# Fitting an antibody Fv to the acidic helices of Imm6

The site on the Clostridium immunity protein Imm6 posed a problem of charge and solvation. Its mostly helical surface was crowded with glutamates and aspartates, with tyrosines and isoleucine among them. Carboxylates are costly to strip of water, so a binder had to offer them new partners while also fitting the less polar surface nearby.

Target sequence: MNTQDIIDFLEDNDISEIEELKSDDESIILKLYYDFDQDETSAARAYANEESDVEEDSDEWYRDWYLAYLYDIAKDTLEEILEEMNEEFNTSSLLKIIPDNASSSEYMKFAAIVCSEEYEEDLEEELNDYV

Starting Fv: VH: QVQLQESGPGLVAPSQSLSITCTVSGFSLTYRDVNWVRQPPGKGLEWLGMIWKDGDTAYNSALKSRLSISKDNSKSQVFLKMNSLHTDDTARYYCARSRIRSMAYWGQGTTVTVSS VL: DIVLTQSPASLSASVGETVTITCRASGNVSPYLAWYQQKQGKSPQLLVYYAFKLADGVPSRFSGSGSGTQYSLKINSLQPDDFGSYYCQHFKNLPTFGGGTKLEIK

Predicted complex (target, then binder):
């Protein structure tokens, strides 16, 4: 498993900012950004306004509807990219959101662990140290 | 290139069992989920079931008691079995690969006729 | 289980017209709504995923919209190759297809 090959693959799939949090011979941990475009944020706003009973831009509206919608898109998209990566490099991976209190309307941050298929450690336990 | 191809028996008698094989190439079944979908003549698409990359399965609730999906990762094959056939099981049967909660790649389908 | 209802069941239109096909879900499926095109005698082809995103190679005259339980596929400036059947599909939990809309040349 080559860290630079992993990063190059992710950049080729439009992940614009990647930060290496840990890298050793058996696993790497990356910080990934998912940047929302206007179509995504417009769709999330429409969803939150049409499907909830709560006031637009309230804390509940934002947390439980707007960001929940965007999270589903970001997580599913990144997981698909990681599954393509895993097929290319014969790796295993796990993805978790990194909580953010200020700027998540424009992007979301995730931590990802990537390892060889033979790696037998608990990926979730290891990844939790970085979120 | 991602490809899927179905192979089935063509003609089957009522009350017998149907077996269809989906052979895939350009991707590995250890990383991808596969769905089964059918389409009766002149009618719409009906999802039958799926097998996830880890081997777990799920089925259309109306057909669950008659369906079984399995795979052989080393042969790049997914199998659909349907028991207790009726004439209204006559349809074109497709396998399709899941991506982004959608079916982006489809086989050409194989026609199965259930008739005495 | 979530049921998808498409309308209209059939639609006639001329080349160059703009048409809209609708899909109503019996429960919230956002954002997991897809659209497929199926030409006579061919396999379905993915057009739209996540309600509004175009699949690779799909012309920009196709567009999807909607959220929650109400969704639409819009086709601007119909071309001869656009005639056929259209299906919506949700994958909120397990996949389910709508009944289809047949788009015929007038």
């Amino acid at each position: 498993m080559n860290t630079q090959d992993i990063i190059d693959f992710l950049e080729d799939n439009d992940i614009s900012e990647i930060e290496e949090l840990k890298s050793d011979d058996e696993s790497i941990i990356l910080k990934l950004y998912y940047d929302f475009d206007q179509d995504e944020t417009s769709a999330a706003r429409a969803y939150a306004n049409e499907e909830s009973d709560v006031e637009e831009d309230s804390d509940e509206w934002y947390r439980d509807w707007y960001l929940a919608y965007l999270y589903d898109i970001a997580k599913d998209t990144l997981e698909e990219i990681l599954e393509e990566m895993n097929e290319e490099f014969n790796t295993s991976s796990l993805l978790k959101i990194i909580p953010d209190n200020a700027s998540s309307s424009e992007y979301m941050k995730f931590a990802a662990i990537v390892c060889s298929e033979e790696y037998e450690e608990d990926l979730e336990e290891e990844l939790n140290d970085y979120v | 290139q991602v490809q899927l191809q179905e192979s089935g028996p063509g003609l089957v008698a009522p009350s017998q069992s149907l077996s269809i094989t989906c052979t895939v190439s350009g991707f590995s079944l250890t990383y991808r989920d596969v769905n089964w979908v059918r389409q009766p003549p002149g009618k719409g698409l009906e999802w039958l079931g799926m097998i996830w990359k880890d081997g777990d399965t799920a089925y259309n609730s109306a057909l669950k008691s008659r369906l079984s999906i399995s795979k052989d990762n080393s042969k790049s094959q997914v199998f659909l079995k349907m028991n207790s056939l009726h004439t209204d099981d006559t349809a074109r049967y497709y396998c399709a690969r899941s991506r982004i909660r959608s079916m982006a790649y489809w086989g050409q389908g194989t026609t199965v006729t259930v008739s005495s | 289980d979530i049921v998808l209802t498409q309308s209209p069941a059939s639609l006639s239109a001329s080349v160059g017209e703009t048409v809209t096909i609708t899909c109503r879900a019996s429960g919230n499926v956002s954002p997991y709504l897809a659209w497929y095109q199926q030409k006579q005698g061919k396999s379905p082809q993915l057009l739209v995923y996540y309600a509004f995103k175009l699949a690779d190679g799909v012309p920009s005259r196709f567009s999807g919209s909607g959220s929650g339980t109400q969704y639409s596929l819009k086709i601007n400036s119909l071309q001869p190759d656009d005639f056929g059947s259209y299906y919506c599909q949700h994958f909120k939990n397990l996949p389910t297809f709508g009944g289809g809309t047949k788009l015929e040349i007038k």

Numbering ran sequentially along each chain rather than by an antibody scheme. Binder residues are labelled VH or VL, and all others belong to the target. Every structure and every change in binding came from computational prediction, and none was measured.

## VL p.Tyr32Leu

With VL p.Tyr32Leu, the binder's predicted hold on the target loosened sharply. VL Tyr32, in CDR-L1, had rested against the target's Asp72 and Asp76 and hydrogen-bonded to the latter. The mutant had no reliable pose. Leucine lacks both the flat ring and the hydroxyl, and probably made a poor neighbour for two carboxylates.

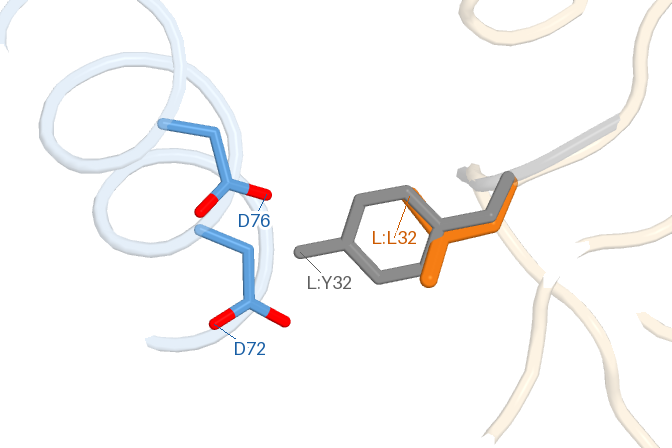
VL p.Tyr32Leu overlaid on the earlier pose beside Asp72 and Asp76, with the old side chain gray, the new one orange and target residues blue. The close-ups each come from a single predicted structure, whose polar contacts are dashed; the text goes by what most predictions agree on, which may be fewer bonds.

## VH p.Arg99Leu

The VH p.Arg99Leu mutant was predicted to bind far worse. From CDR-H3, the arginine had lain against the target's Glu80 and formed salt bridges with Glu80 and Glu84. No dependable complex emerged with leucine, which presumably left both charges uncompensated.

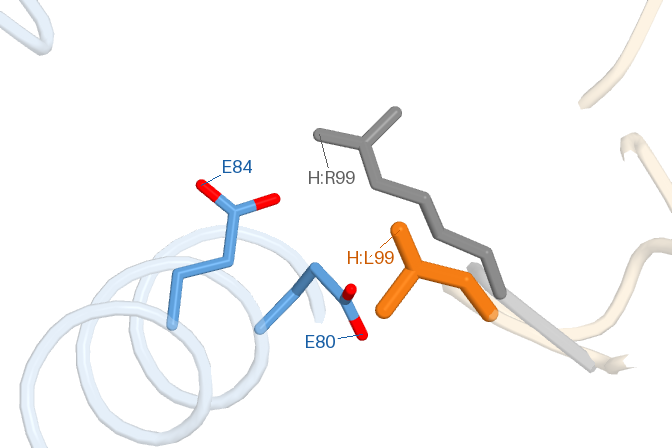
VH p.Arg99Leu overlaid on the earlier pose near target Glu80 and Glu84.

## VL p.Tyr50Trp and VL p.Phe52Val

Bearing VL p.Tyr50Trp and VL p.Phe52Val, the binder was expected to bind much less strongly. Both CDR-L2 rings had touched the target's Ile73, and VL Phe52 had also covered Asp39, Glu40 and Ala43. The mutant's placement was uncertain. Tryptophan may have crowded the site, or valine may have been too short, but the pair could not distinguish these explanations.

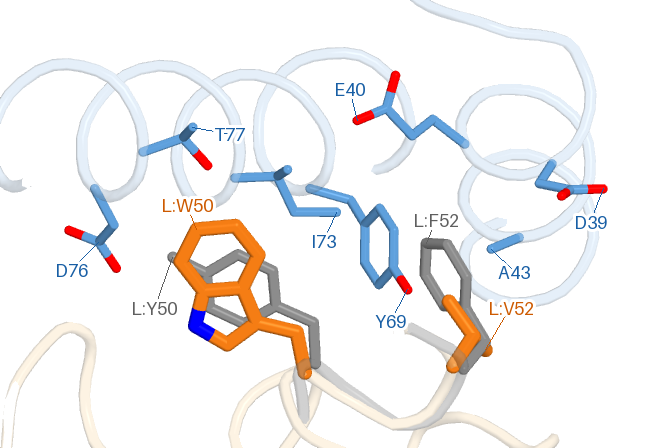
VL p.Tyr50Trp and VL p.Phe52Val overlaid on the earlier pose, with target residues including Glu40, Ala43 and Ile73.

## VL p.Lys92Ser

When edited by VL p.Lys92Ser, the binder was predicted to bind less strongly. Neither side chain at this CDR-L3 position kept a steady contact with the target. Elsewhere, VL Tyr32 gained a hydrogen bond to Asp72 and lost its packing against Asp76. That shift, or the removal of a positive charge near an acidic surface, may have mattered indirectly.

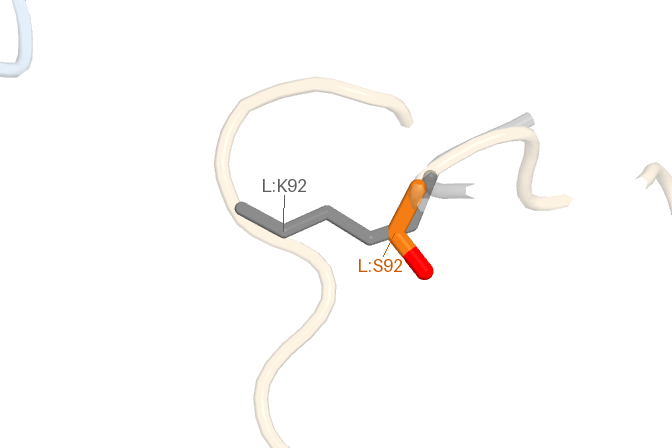
VL p.Lys92Ser, with no target residue close enough to be drawn.

## VL p.Tyr50Arg

Carrying VL p.Tyr50Arg, the binder had far weaker predicted binding than the best design so far, still the starting Fv. The tyrosine's packing partner had been the target's Ile73, and the arginine mutant gave no trustworthy pose. Despite the surrounding acids, this position apparently called for a hydrophobic surface rather than a charge.

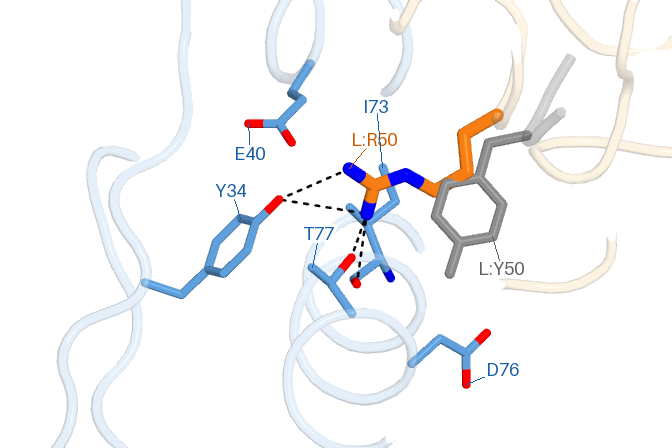
VL p.Tyr50Arg with target Tyr34, Glu40, Ile73, Asp76 and Thr77.

## VL p.Asn28Ser and VL p.Pro31Val

In this binder, VL p.Asn28Ser with VL p.Pro31Val greatly reduced predicted binding. In CDR-L1, the asparagine had hydrogen-bonded to the target's Tyr47, and the proline had nestled against Tyr69, Asp72 and Ile73. The mutant could not be placed reliably. Serine's shorter reach or the loss of proline's backbone restraint could have been responsible.

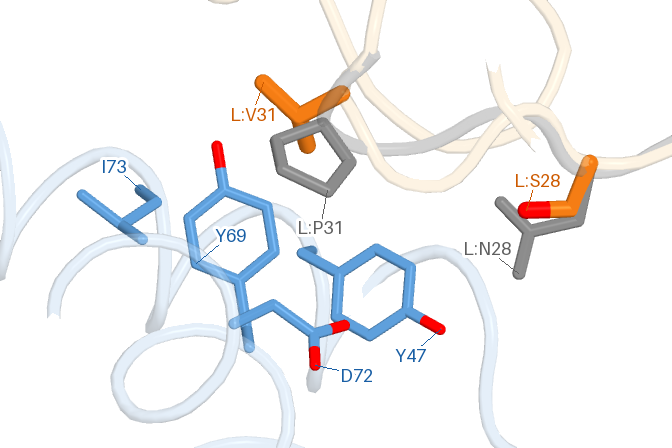
VL p.Asn28Ser and VL p.Pro31Val overlaid on the earlier pose near target Tyr47, Tyr69, Asp72 and Ile73.

## VH p.Tyr31Phe and VL p.Ser30Leu

With VH p.Tyr31Phe and VL p.Ser30Leu, the modelled grip slackened greatly. VH Tyr31, in CDR-H1, had lain against the target's Asn86 and Glu87, hydrogen-bonding to Asn90, Glu117 and the Asn86 backbone. VL Ser30 had sat against Tyr47 and Tyr69. No convincing pose remained. Phenylalanine removed a hydrogen-bonding group and leucine added bulk, and either might have done the damage.

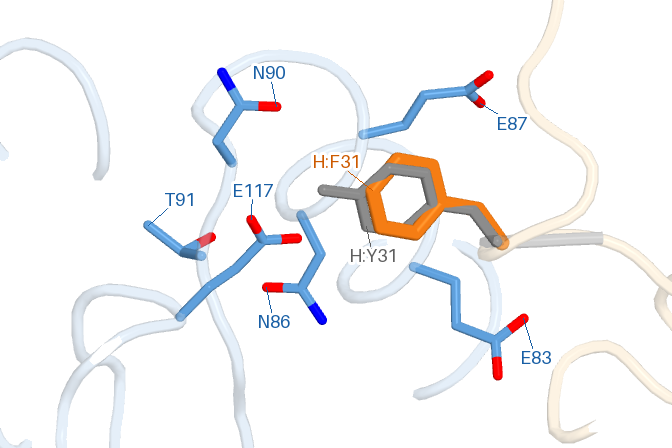
VH p.Tyr31Phe overlaid on the earlier pose, with target residues including Asn86, Asn90 and Glu117.

## VH p.Arg99Asn and VL p.Lys53Ala

The mutant combining VH p.Arg99Asn and VL p.Lys53Ala was computed to bind far worse, and its pose was unresolved. The substitutions removed the charges that had paired VH Arg99 with the target's Glu80 and Glu84, and VL Lys53 with Glu40. This fitted the earlier result with leucine in place of VH Arg99, but left the lysine's own contribution unknown.

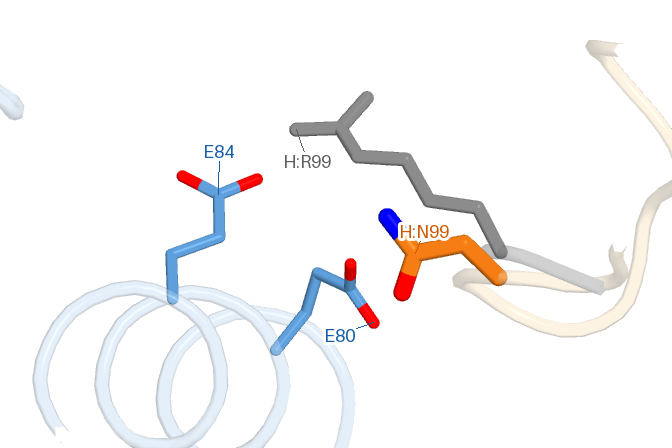
VH p.Arg99Asn overlaid on the earlier pose near target Glu80 and Glu84.

## VH p.Tyr31His and VL p.Tyr50Ile

Bearing VH p.Tyr31His and VL p.Tyr50Ile, the binder had roughly unchanged predicted strength. VH His31 kept the packing against the target's Asn86 and Glu87 and the hydrogen bond to Glu117, but bonded to Glu83 instead of Asn86 and Asn90. VL Ile50 still touched Ile73. VH Arg97 gained a salt bridge to Glu80, while VH Ser28 lost its backbone hydrogen bond to Glu87. Both replacements seemed to preserve the local chemistry, though opposing effects could have cancelled. Neither was carried forward.

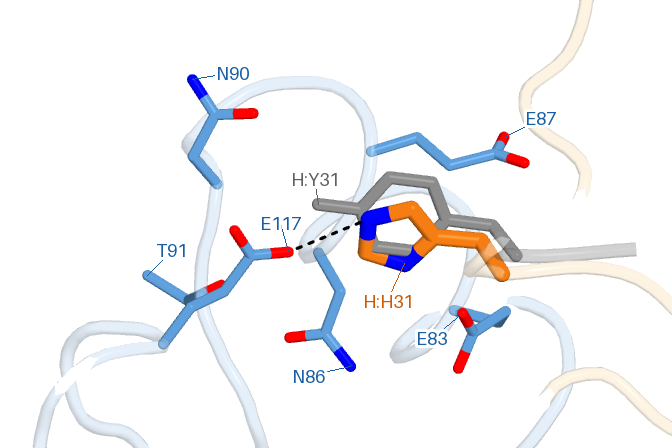
VH p.Tyr31His with target residues including Glu83, Asn86, Glu87 and Glu117.

## VL p.Tyr32Glu

Once edited by VL p.Tyr32Glu, the binder was expected to bind much less strongly. The ring and hydroxyl that had engaged the target's Asp72 and Asp76 gave way to a carboxylate, and no credible complex was found. Charge repulsion was plausible, but neutral leucine had also fared badly, suggesting that losing tyrosine was itself costly.

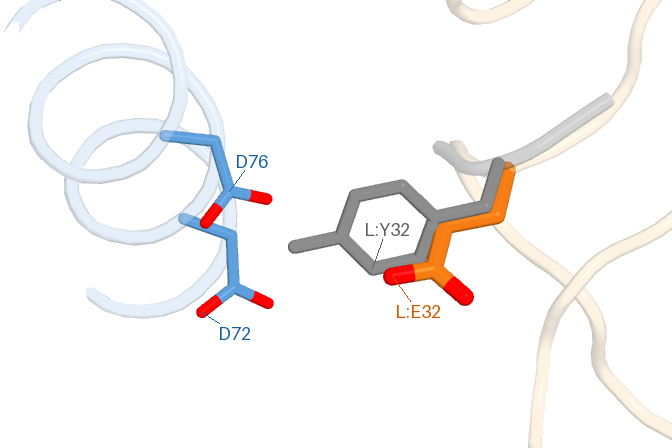
VL p.Tyr32Glu overlaid on the earlier pose beside target Asp72 and Asp76.

## VH p.Lys53Asn

Carrying VH p.Lys53Asn, the binder fell far below the best design so far in predicted binding. This CDR-H2 lysine had formed the starting design's salt bridge to the target's Glu83. The mutant had no well-defined pose, perhaps because the shorter, neutral asparagine left that glutamate without a positive partner.

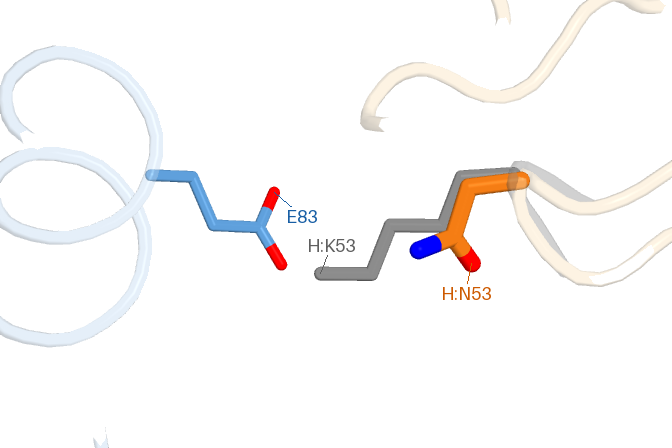
VH p.Lys53Asn overlaid on the earlier pose near target Glu83.

## VH p.Tyr31Arg and VH p.Ile100Tyr

Together, VH p.Tyr31Arg and VH p.Ile100Tyr boosted predicted binding. VH Arg31 kept the packing against the target's Asn86 and Glu87 and extended it to Glu83. In place of tyrosine's hydrogen bonds, it formed salt bridges with Glu83 and Glu117 and a hydrogen bond to the Thr91 backbone. In CDR-H3, VH Ile100 had only grazed Glu80, whereas VH Tyr100 lay against Thr77 and Glu80 and made a backbone hydrogen bond to the latter.

VH Arg32 also gained packing against Glu83. Lost were the VH Ser28 bond to Glu87 and the salt bridges from VH Lys53 to Glu83 and from VH Arg99 to Glu80. VH Arg31 thus seemed to take over the pairing with Glu83. Better charge matching and fuller packing could each have helped, and neither substitution was tested alone. Both were carried forward in the new best design so far.

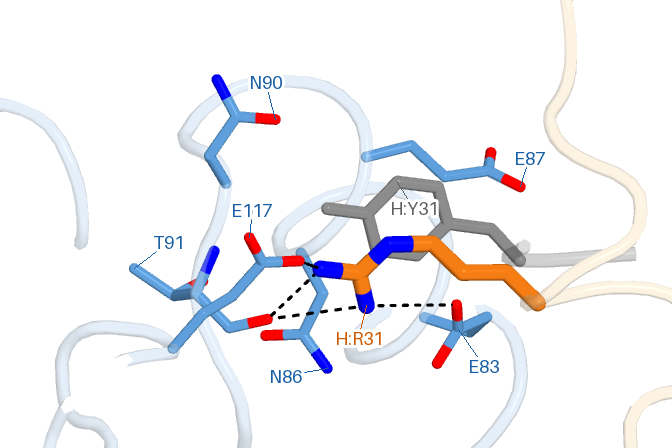
VH p.Tyr31Arg with target residues including Glu83, Asn86, Thr91 and Glu117.

## VH p.Arg32Tyr and VL p.Tyr50His

With VH p.Arg32Tyr and VL p.Tyr50His, the predicted hold became much looser, and the pose was indeterminate. VH Arg32 had formed salt bridges with the target's Glu80 and Glu87 while leaning on Glu83, and tyrosine could not supply its charge. Histidine, meanwhile, offered Ile73 a smaller, more polar ring. Either change could have explained the drop.

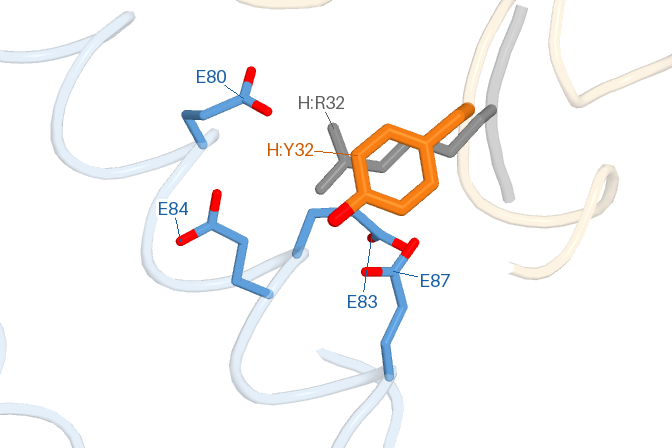
VH p.Arg32Tyr overlaid on the earlier pose near target Glu80, Glu83, Glu84 and Glu87.

## VL p.Tyr50Phe

The VL p.Tyr50Phe mutant was predicted to bind better than the best design so far, and replaced it. Phenylalanine sat against the target's Ile73 just as tyrosine had, so the contacts did not explain the gain. The hydroxyl had shown no hydrogen bond to the target, and removing it may have spared the cost of burying a polar group. That reading fitted the apparent tolerance of isoleucine and the poor result with arginine.

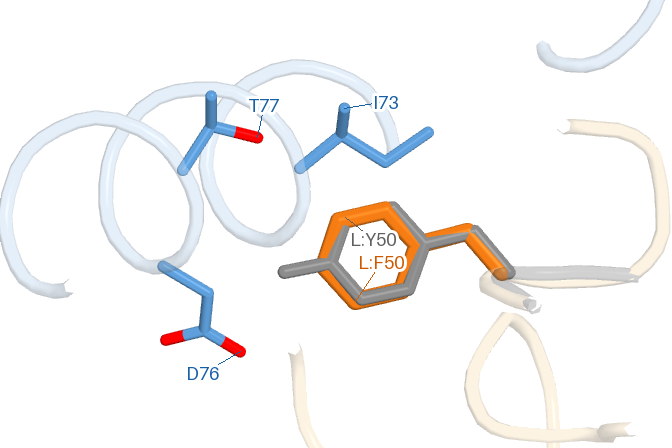
VL p.Tyr50Phe with target Ile73, Asp76 and Thr77.

## VH p.Arg97Pro and VL p.Tyr32His

Bearing VH p.Arg97Pro and VL p.Tyr32His, the binder was computed to bind far less strongly, with no reliable pose. VH Arg97 had only brushed the target's Glu80 and Glu87, but proline removed a charge and may have distorted the base of CDR-H3. Histidine may have been too short to reproduce the VL Tyr32 hydrogen bond to Asp76. The two effects were not separated.

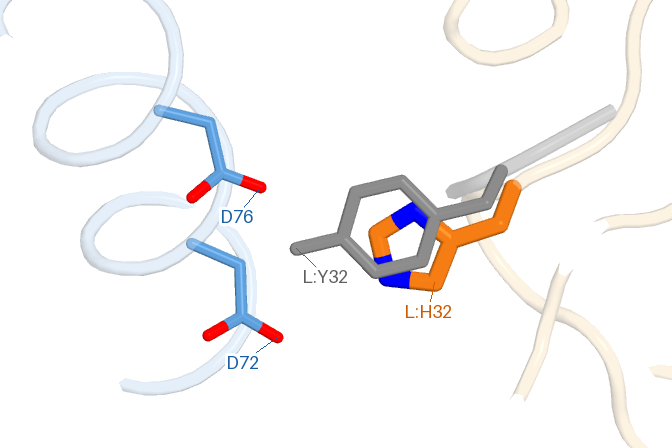
VL p.Tyr32His overlaid on the earlier pose beside target Asp72 and Asp76.

## The final design and what Imm6 asks of a binder

The best design overall carried VH p.Tyr31Arg, VH p.Ile100Tyr and VL p.Tyr50Phe. Its predicted binding was far better than that of the starting Fv, and its interface was modelled with confidence.

Final Fv: VH: QVQLQESGPGLVAPSQSLSITCTVSGFSLTRRDVNWVRQPPGKGLEWLGMIWKDGDTAYNSALKSRLSISKDNSKSQVFLKMNSLHTDDTARYYCARSRYRSMAYWGQGTTVTVSS VL: DIVLTQSPASLSASVGETVTITCRASGNVSPYLAWYQQKQGKSPQLLVYFAFKLADGVPSRFSGSGSGTQYSLKINSLQPDDFGSYYCQHFKNLPTFGGGTKLEIK

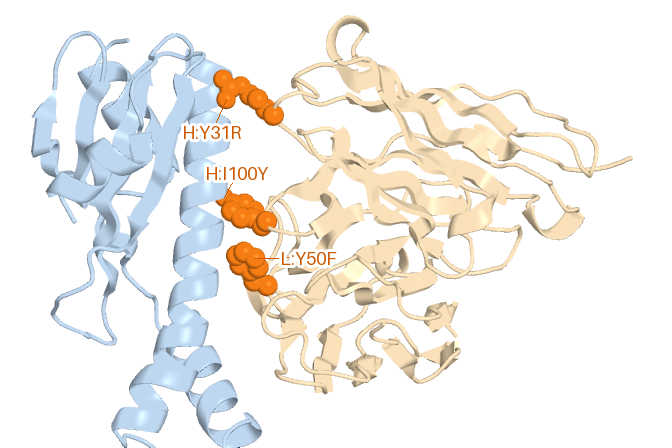
The whole final complex, with the target pale blue, the binder pale orange and the side chains that differ from the start as orange spheres.

On the VH side, the predictions favored long, positive side chains facing the target's acids. VH Arg31 paired with Glu83 and Glu117, VH Arg32 with Glu80 and Glu87, VH Arg99 with Glu84, and VH Arg101 with Asp76. VH Tyr100 added an aromatic surface against Thr77 and Glu80.

On the VL side, they favored close packing and well-placed hydrogen bonds. VL Tyr32 suited Asp72 and Asp76, and nonpolar VL Phe50 suited Ile73. VL Asn28, VL Ser30 and VL Pro31 fitted the patch around Tyr47 and Tyr69, while VL Phe52 and VL Lys53 met Glu40, although these residues were only ever changed alongside others.

The predictions argued against replacing VL Tyr32, placing a charge at VL position 50, or neutralizing VH Arg99, VH Lys53 or even the outlying VL Lys92. They favored positive charge facing the carboxylates and a hydrophobic side chain against Ile73.